# Tuning a nanobody against an eL8-family ribosomal protein

The target is a protein with a ribosomal protein eL8/eL30/eS12/Gadd45 domain, from the Terrabacteria group. Its binding site is mostly helical, mixing hydrophobic side chains with polar and charged ones.

Target sequence: MSIDKKDQILNLLGLATRARKIKTGEEIVISEMRRGNVKLVILSEDAAANVTKTIKNKCATYHVTLLTFATRFELGYAIGKESRVVLGIIDIGFSKKLKTMIHDFHEE

Starting binder, a 116-residue nanobody: EVQLVESGGGLVQPGRSLTLSCAASGFTISNFEVGWYRQAPGKQRELVAAIGLGLKAYADSVKGRFTISRDNAKNSIYLQMNSLRPEDTALYYCAAIFIVRGITYWGQGTQVTVSS

The predicted pose of the binder on its target:
Amino acid sequence: MSIDKKDQILNLLGLATRARKIKTGEEIVISEMRRGNVKLVILSEDAAANVTKTIKNKCATYHVTLLTFATRFELGYAIGKESRVVLGIIDIGFSKKLKTMIHDFHEE
Amino acid sequence: EVQLVESGGGLVQPGRSLTLSCAASGFTISNFEVGWYRQAPGKQRELVAAIGLGLKAYADSVKGRFTISRDNAKNSIYLQMNSLRPEDTALYYCAAIFIVRGITYWGQGTQVTVSS
């Protein structure tokens, strides 16, 4: 079975969720960043300008890598929700794999 | 017909080991997230171990004691369970998930009972 890179990344987000390695929601993710628990933030490509500015500023403040990927509906579906704009990855192993895959996806 | 068939469950004493096997048919597991879940009476089904894209995930309660593996050539998934404890008693399910296509396949479960 052949699948594309976007599907692989979304499937891995699903696994990370089932393993309880993802936090969602702007306020929750910011709070976890402040605590030093977030290793990667994923922001949907369709996030509103105010959310994008806030998340970019907080990621810069707390020195957390920020990547943009997928729509809020694609991110939501992958993690068993209807829609999600901001995901915080709290596991270093998942974050390293996701960073590599998302960078490779954007380079294609 | 798609099937996942678990085997290897049984009654064992605390401290002993079991190996669970799961044979898949009707589809190829290579691109799926695959894993083991368990459900004890009166509890919700919980993740025990899973593999996706070379990453393994384990529930905290089994880390260091359980090992998941997959053999894509045999279309099979395994769970090595060492140092079994009474709280590991549950019905263990094999699962294969391809979330973006809305696919989740479950086996029927194999009972593991850890008791003196």
């Amino acid at each position: 079975m052949s699948i594309d890179k976007k599907d692989q990344i979304l499937n891995l987000l699903g696994l990370a969720t089932r393993a309880r390695k993802i936090k969602t929601g702007e306020e929750i993710v910011i709070s976890e960043m402040r605590r030093g628990n977030v290793k990667l933030v994923i922001l949907s490509e369709d996030a509103a300008a105010n959310v994008t500015k806030t998340i970019k500023n907080k990621c810069a403040t707390y020195h957390v890598t920020l990547l943009t990927f997928a729509t809020r509906f694609e991110l939501g579906y992958a993690i068993g929700k209807e829609s999600r704009v901001v995901l915080g990855i709290i596991d270093i192993g998942f974050s390293k794999k996701l960073k590599t895959m998302i960078h490779d996806f954007h380079e294609e | 017909e798609v099937q996942l068939v678990e085997s290897g469950g049984g009654l064992v004493q605390p401290g002993r080991s079991l190996t669970l096997s799961c044979a898949a048919s009707g589809f190829t597991i290579s691109n799926f997230e695959v894993g083991w879940y368990r459900q004890a009476p009166g509890k919700q089904r919980e993740l025990v171990a899973a593999i996706g894209l070379g990453l393994k995930a384990y529930a905290d309660s089994v880390k260091g004691r359980f090992t998941i593996s997959r053999d894509n050539a045999k279309n099979s998934i395994y769970l090595q369970m060492n140092s079994l404890r009474p709280e590991d008693t549950a019905l263990y399910y094999c699962a294969a998930i391809f979330i973006v296509r809305g696919i989740t396949y479950w086996g029927q479960g194999t009972q593991v009972t850890v008791s003196s």

Numbering runs sequentially along each chain and follows no antibody scheme. At the start, the binder's CDR1 loop pairs Glu33 with target Arg18. CDR2 sets Leu53 and Leu55 against a patch containing target Leu12, Phe94, Lys97 and Met101, while the CDR3 backbone hydrogen bonds to target Asn11.

None of these binders has been made or tested, so all structures and outcomes are predictions. Each step applies script-chosen mutations to the template, meaning the best design so far.

## 1. I51P+A57I

I51P+A57I gives a worse predicted binder. Binder Ile51 and Ala57 in CDR2 only graze the target, around its Leu15. Their replacements hold no steady contact, and the nanobody docks differently. Proline may distort the loop, or isoleucine may crowd the interface.

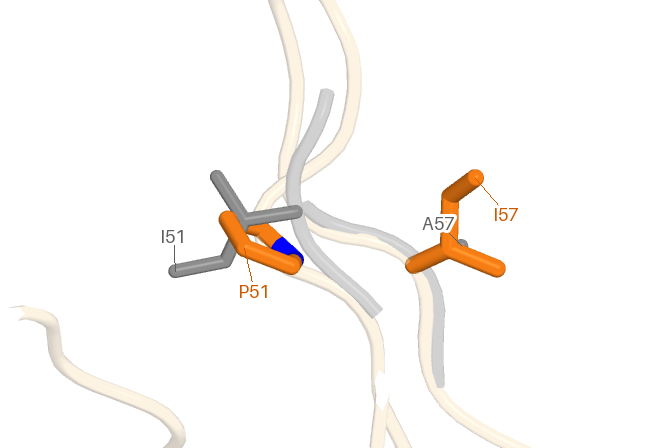
I51P+A57I with the old binder laid onto the new pose, old side chains gray and new ones orange; target residues, blue in other close-ups, are too distant to draw. The close-ups each come from a single predicted structure, whose polar contacts are dashed; the text goes by what most predictions agree on, which may be fewer bonds.

## 2. F98Y

Calculations indicate that F98Y disfavors complex formation. Binder Phe98 in CDR3 rests against target Met1, Ile3 and Asn11. Tyrosine loses Met1, although binder Leu47 gains contact with target Arg18. The added hydroxyl finds no hydrogen bond to the target, which may make it costly to bury.

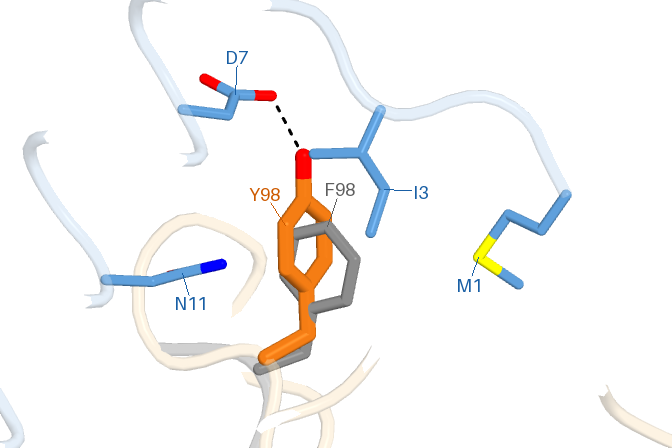
F98Y beside target Met1, Ile3, Asp7 and Asn11.

## 3. E33N

If we introduce E33N, we can expect looser binding. Like glutamate, asparagine touches target Leu15, and it adds a hydrogen bond to the target's Asn11 backbone. But the salt bridge to target Arg18 disappears, and binder Val100 stops packing against Asn11. A neutral hydrogen bond seems a poor trade for the charge pair.

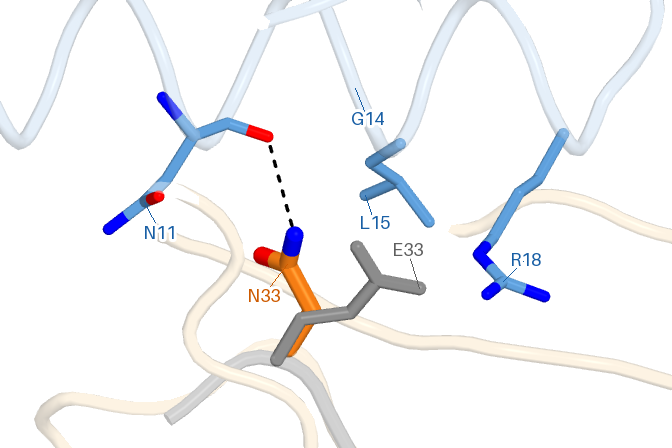
E33N with target Asn11, Gly14, Leu15 and Arg18.

## 4. E33Y+I97P

Predicted affinity for E33Y+I97P is severely compromised. Both original residues engage target Arg18, binder Glu33 by charge and Ile97 by packing. The variant cannot be placed reliably, so its contacts are unknown. Losing the acid and constraining CDR3 with proline are both plausible causes.

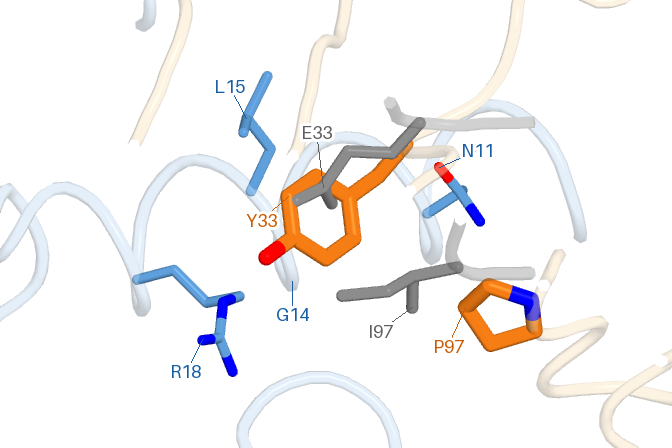
E33Y+I97P with target Asn11, Gly14, Leu15 and Arg18.

## 5. L53D+V100Y

Following L53D+V100Y, modelled binding is sharply reduced. Binder Leu53 leans on target Gln8 and Met101, which the charged aspartate merely skims. Binder Tyr100 keeps target Leu10 and reaches Glu74 and Tyr77, but gives up valine's contact with Asp7 and its backbone hydrogen bond to Asn11. A new salt bridge from binder Arg101 to target Asp7 apparently cannot compensate.

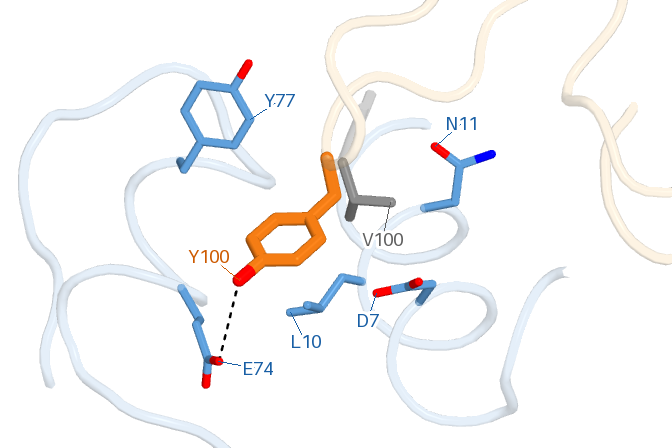
V100Y among target Asp7, Leu10, Asn11, Glu74 and Tyr77.

## 6. I99Y+R101L

The affinity forecast for I99Y+R101L is a steep decline from the template. Binder Ile99 touches target Ala78 and bonds through its backbone to Asn11, while binder Arg101 hydrogen bonds to the target's Ser2 backbone. No dependable pose emerges for the variant. The bulky ring, the loss of arginine's polar tip, or both may unseat CDR3.

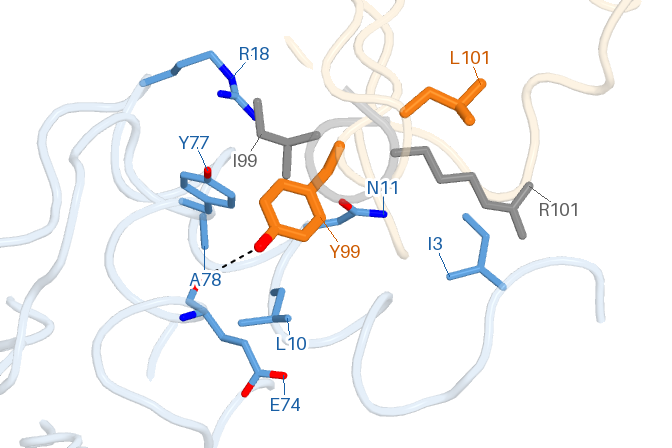
I99Y+R101L near target residues including Ile3, Asn11, Tyr77 and Ala78.

## 7. L55W

L55W makes a worse binder in the prediction. Binder Leu55 nestles among target Leu12, Phe94 and Lys97, whereas tryptophan makes no lasting contact and the pose changes. The indole is hydrophobic too, but probably too large for this spot.

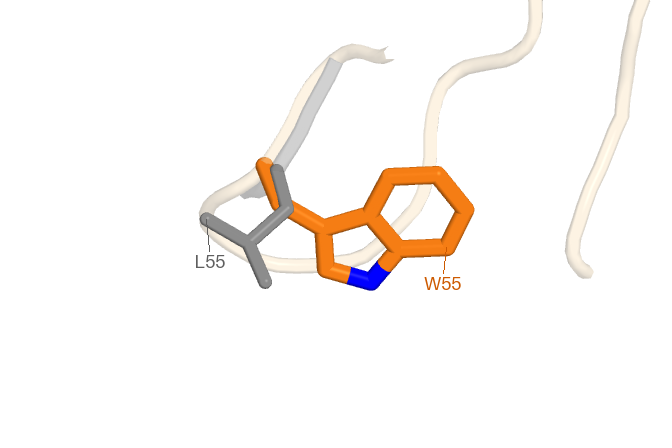
L55W with the old binder laid onto the new pose and no target residue near enough to draw.

## 8. L55K

Calculations indicate that L55K strongly disfavors complex formation, and they yield no trustworthy pose. In leucine's place, lysine would bring a positive charge against the target's nonpolar Leu12 and Phe94 and its positive Lys97. That mismatch is a likely explanation.

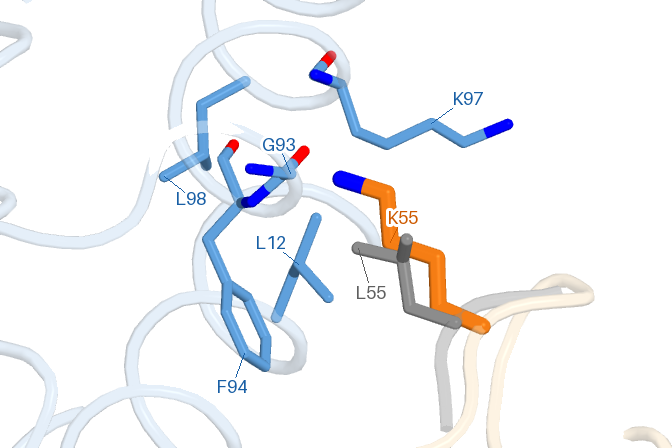
The L55K variant laid onto the earlier pose, with target Leu12, Gly93, Phe94, Lys97 and Leu98.

## 9. L55V+R101L

If we introduce L55V+R101L, the model shows looser binding. Binder Val55 retains leucine's contacts with target Leu12, Phe94 and Lys97, and binder Tyr37 gains a hydrogen bond to target Arg18. Binder Leu101, however, loses arginine's hold on target Met1 and Ser2. The contacts cast suspicion on R101L, though this pair cannot establish the cause.

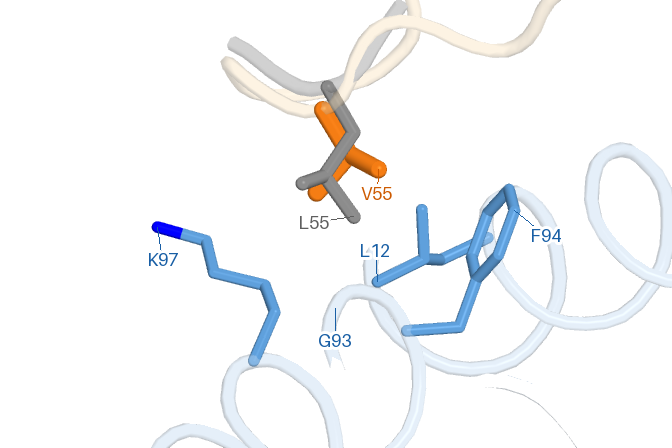
L55V against target Leu12, Gly93, Phe94 and Lys97.

## 10. L53Q+F98Y

Predicted affinity for L53Q+F98Y is improved, and this variant replaces the starting design as the template. Binder Gln53 keeps target Gln8 and Met101 and adds Leu12. Binder Tyr98 trades target Met1 for packing and a hydrogen bond with Asp7.

F98Y alone fares worse in step 2, so glutamine helps, at least alongside tyrosine. It may let the binder settle where the hydroxyl has a partner.

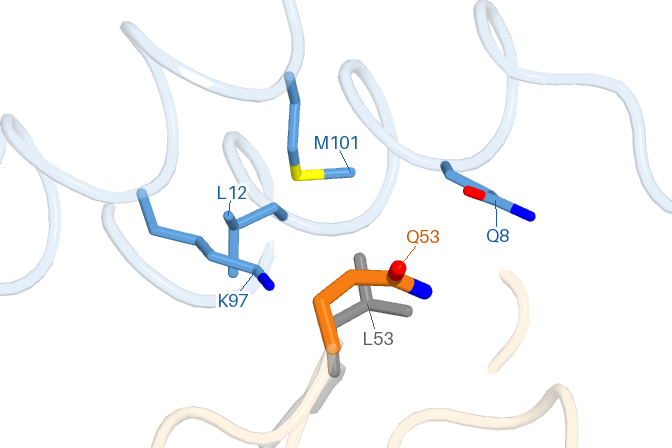
L53Q with target Gln8, Leu12, Lys97 and Met101.

## 11. E33Y+G102W

Following E33Y+G102W, computed binding is greatly reduced, with no reliable complex to inspect. Tyrosine cannot reproduce the salt bridge from binder Glu33 to target Arg18. Binder Gly102 only brushes target Tyr77, and tryptophan adds considerable bulk there. E33Y also appears in step 4, which is suggestive, but it is never tried alone.

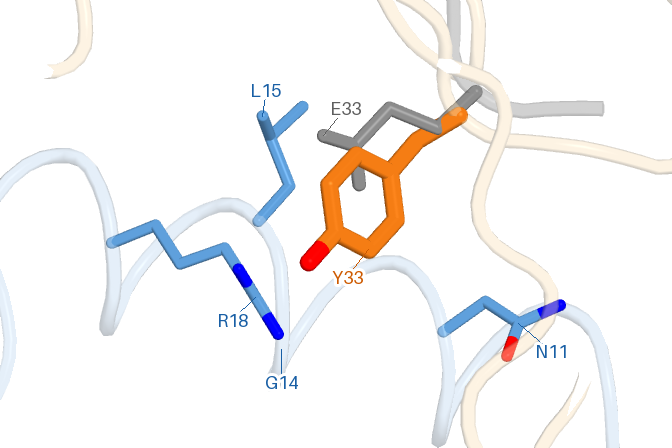
E33Y beside target Asn11, Gly14, Leu15 and Arg18.

## 12. L55V

The affinity forecast for L55V is an improvement over the template, so the mutation is kept. Valine holds target Phe94 and Lys97 while releasing Leu12 and Gly93. Elsewhere, binder Glu33 gains contact with target Asn11 and a hydrogen bond to the Leu12 backbone, and binder Gln53 reaches target Lys97.

A smaller hydrophobic side chain may let its neighbors sit closer. This adds to the suspicion about R101L in step 9, although the template differs.

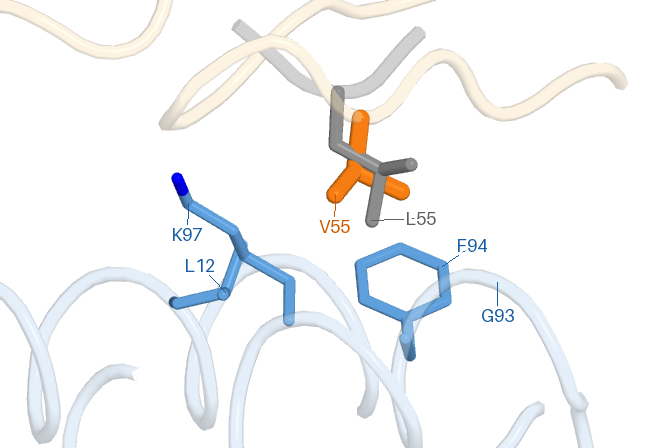
L55V with target Leu12, Gly93, Phe94 and Lys97.

## 13. Q53Y+V100H

Q53Y+V100H yields a worse predicted binder. Binder Tyr53 leaves target Gln8, Lys97 and Met101 for Asn11 and Leu15, and binder Val55 loses target Phe94. Binder His100 hydrogen bonds to target Asp7 but lacks valine's packing against Leu10 and backbone bond to Asn11. The larger rings seem to displace both loops, outweighing gains such as a salt bridge from binder Asp60 to target Lys21.

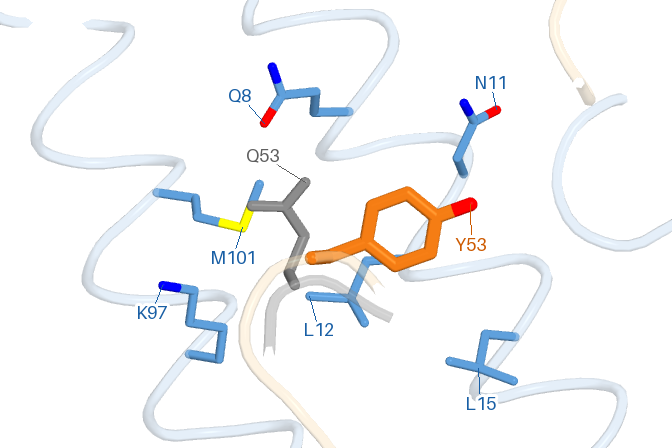
Q53Y among target Gln8, Asn11, Leu12, Leu15, Lys97 and Met101.

## 14. F32V+E33D

Calculations indicate that F32V+E33D disfavors complex formation. Binder Asp33 keeps target Leu15 and the Arg18 salt bridge, and hydrogen bonds to Asn11 instead of the Leu12 backbone. Meanwhile binder Gln53 loses target Lys97, and binder Tyr98 loses its hydrogen bond to target Asp7. Binder position 32 has no steady target contact before or after, so any effect there is probably through loop shape.

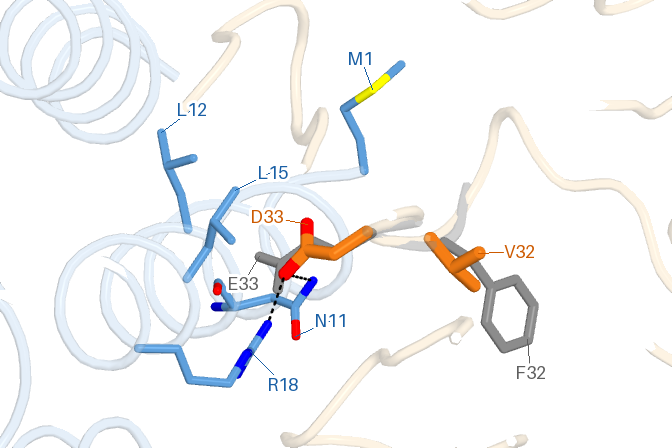
F32V+E33D with target Met1, Asn11, Leu12, Leu15 and Arg18.

## 15. E33D+A57T

If we introduce E33D+A57T, we can expect tighter binding, and both mutations join the template. Binder Asp33 drops the hydrogen bond to the target's Leu12 backbone but preserves packing with Asn11 and Leu15 and the salt bridge to Arg18. Binder Thr57 keeps alanine's contact with target Phe94 and adds Ala19.

Threonine may fill a small gap, though neither mutation is isolated. Compared with step 14, this shows how differently one mutation can fare with another partner.

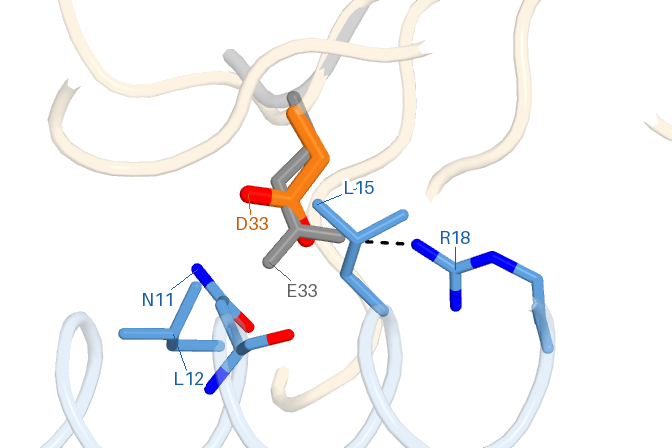
E33D beside target Asn11, Leu12, Leu15 and Arg18.

## 16. Q53E+R101L

Predicted affinity for Q53E+R101L is severely compromised, so the template stands. In it, binder Gln53 hydrogen bonds to target Gln8, and binder Arg101 forms a salt bridge with target Asp7. The variant has no convincing pose. Leucine cannot make that bridge, and glutamate would put a charge beside target Leu12 and Met101, so either could contribute.

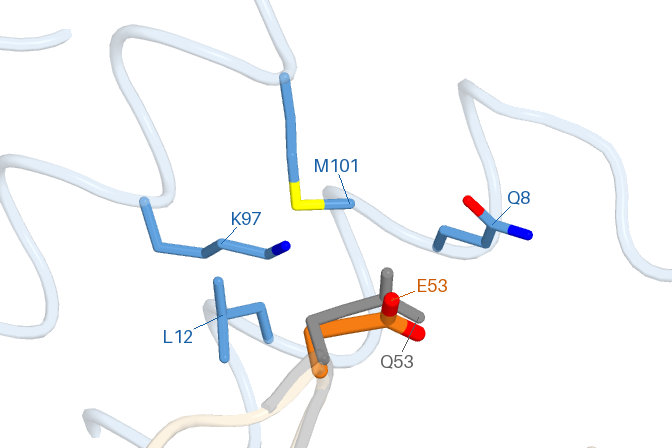
Q53E with target Gln8, Leu12, Lys97 and Met101.

## What this target wants

The best design comes from step 15. It carries E33D+L53Q+L55V+A57T+F98Y and is predicted to bind far better than the start, with a confidently modelled interface.

Final sequence: EVQLVESGGGLVQPGRSLTLSCAASGFTISNFDVGWYRQAPGKQRELVAAIGQGVKTYADSVKGRFTISRDNAKNSIYLQMNSLRPEDTALYYCAAIYIVRGITYWGQGTQVTVSS

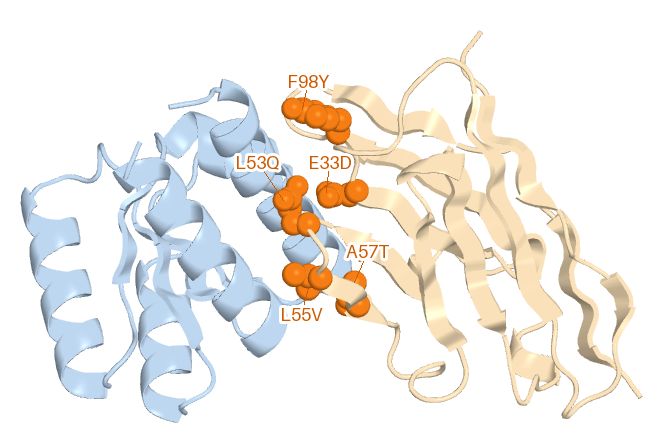
The final complex, target pale blue and binder pale orange, with side chains that differ from the start as orange spheres.

In CDR1, the predictions favor an acid at binder position 33, paired with target Arg18 and resting on Leu15. Aspartate and glutamate both make that bridge, and every variant with a neutral residue there fares worse.

In CDR2, they favor moderate size and no charge. Binder Gln53 hydrogen bonds to target Gln8 while lying against Leu12, Lys97 and Met101. Compact, hydrophobic Val55 covers target Phe94 and Lys97, and small Thr57 reaches target Ala19. Avoid tryptophan or lysine at 55, and be wary of acids or tyrosine at 53, which are tried only in pairs.

In CDR3, they favor keeping aliphatic Ile97 against target Arg18, and Ile99 and Val100 with their backbones bonded to target Asn11. Binder Tyr98, when accompanied by Gln53, hydrogen bonds to target Asp7, and binder Arg101 supplies the matching positive charge. Variants with proline at 97, rings at 99, 100 or 102, or leucine at 101 all lose predicted affinity. Each carries a second mutation, so the blame is uncertain, but these are the substitutions to steer away from.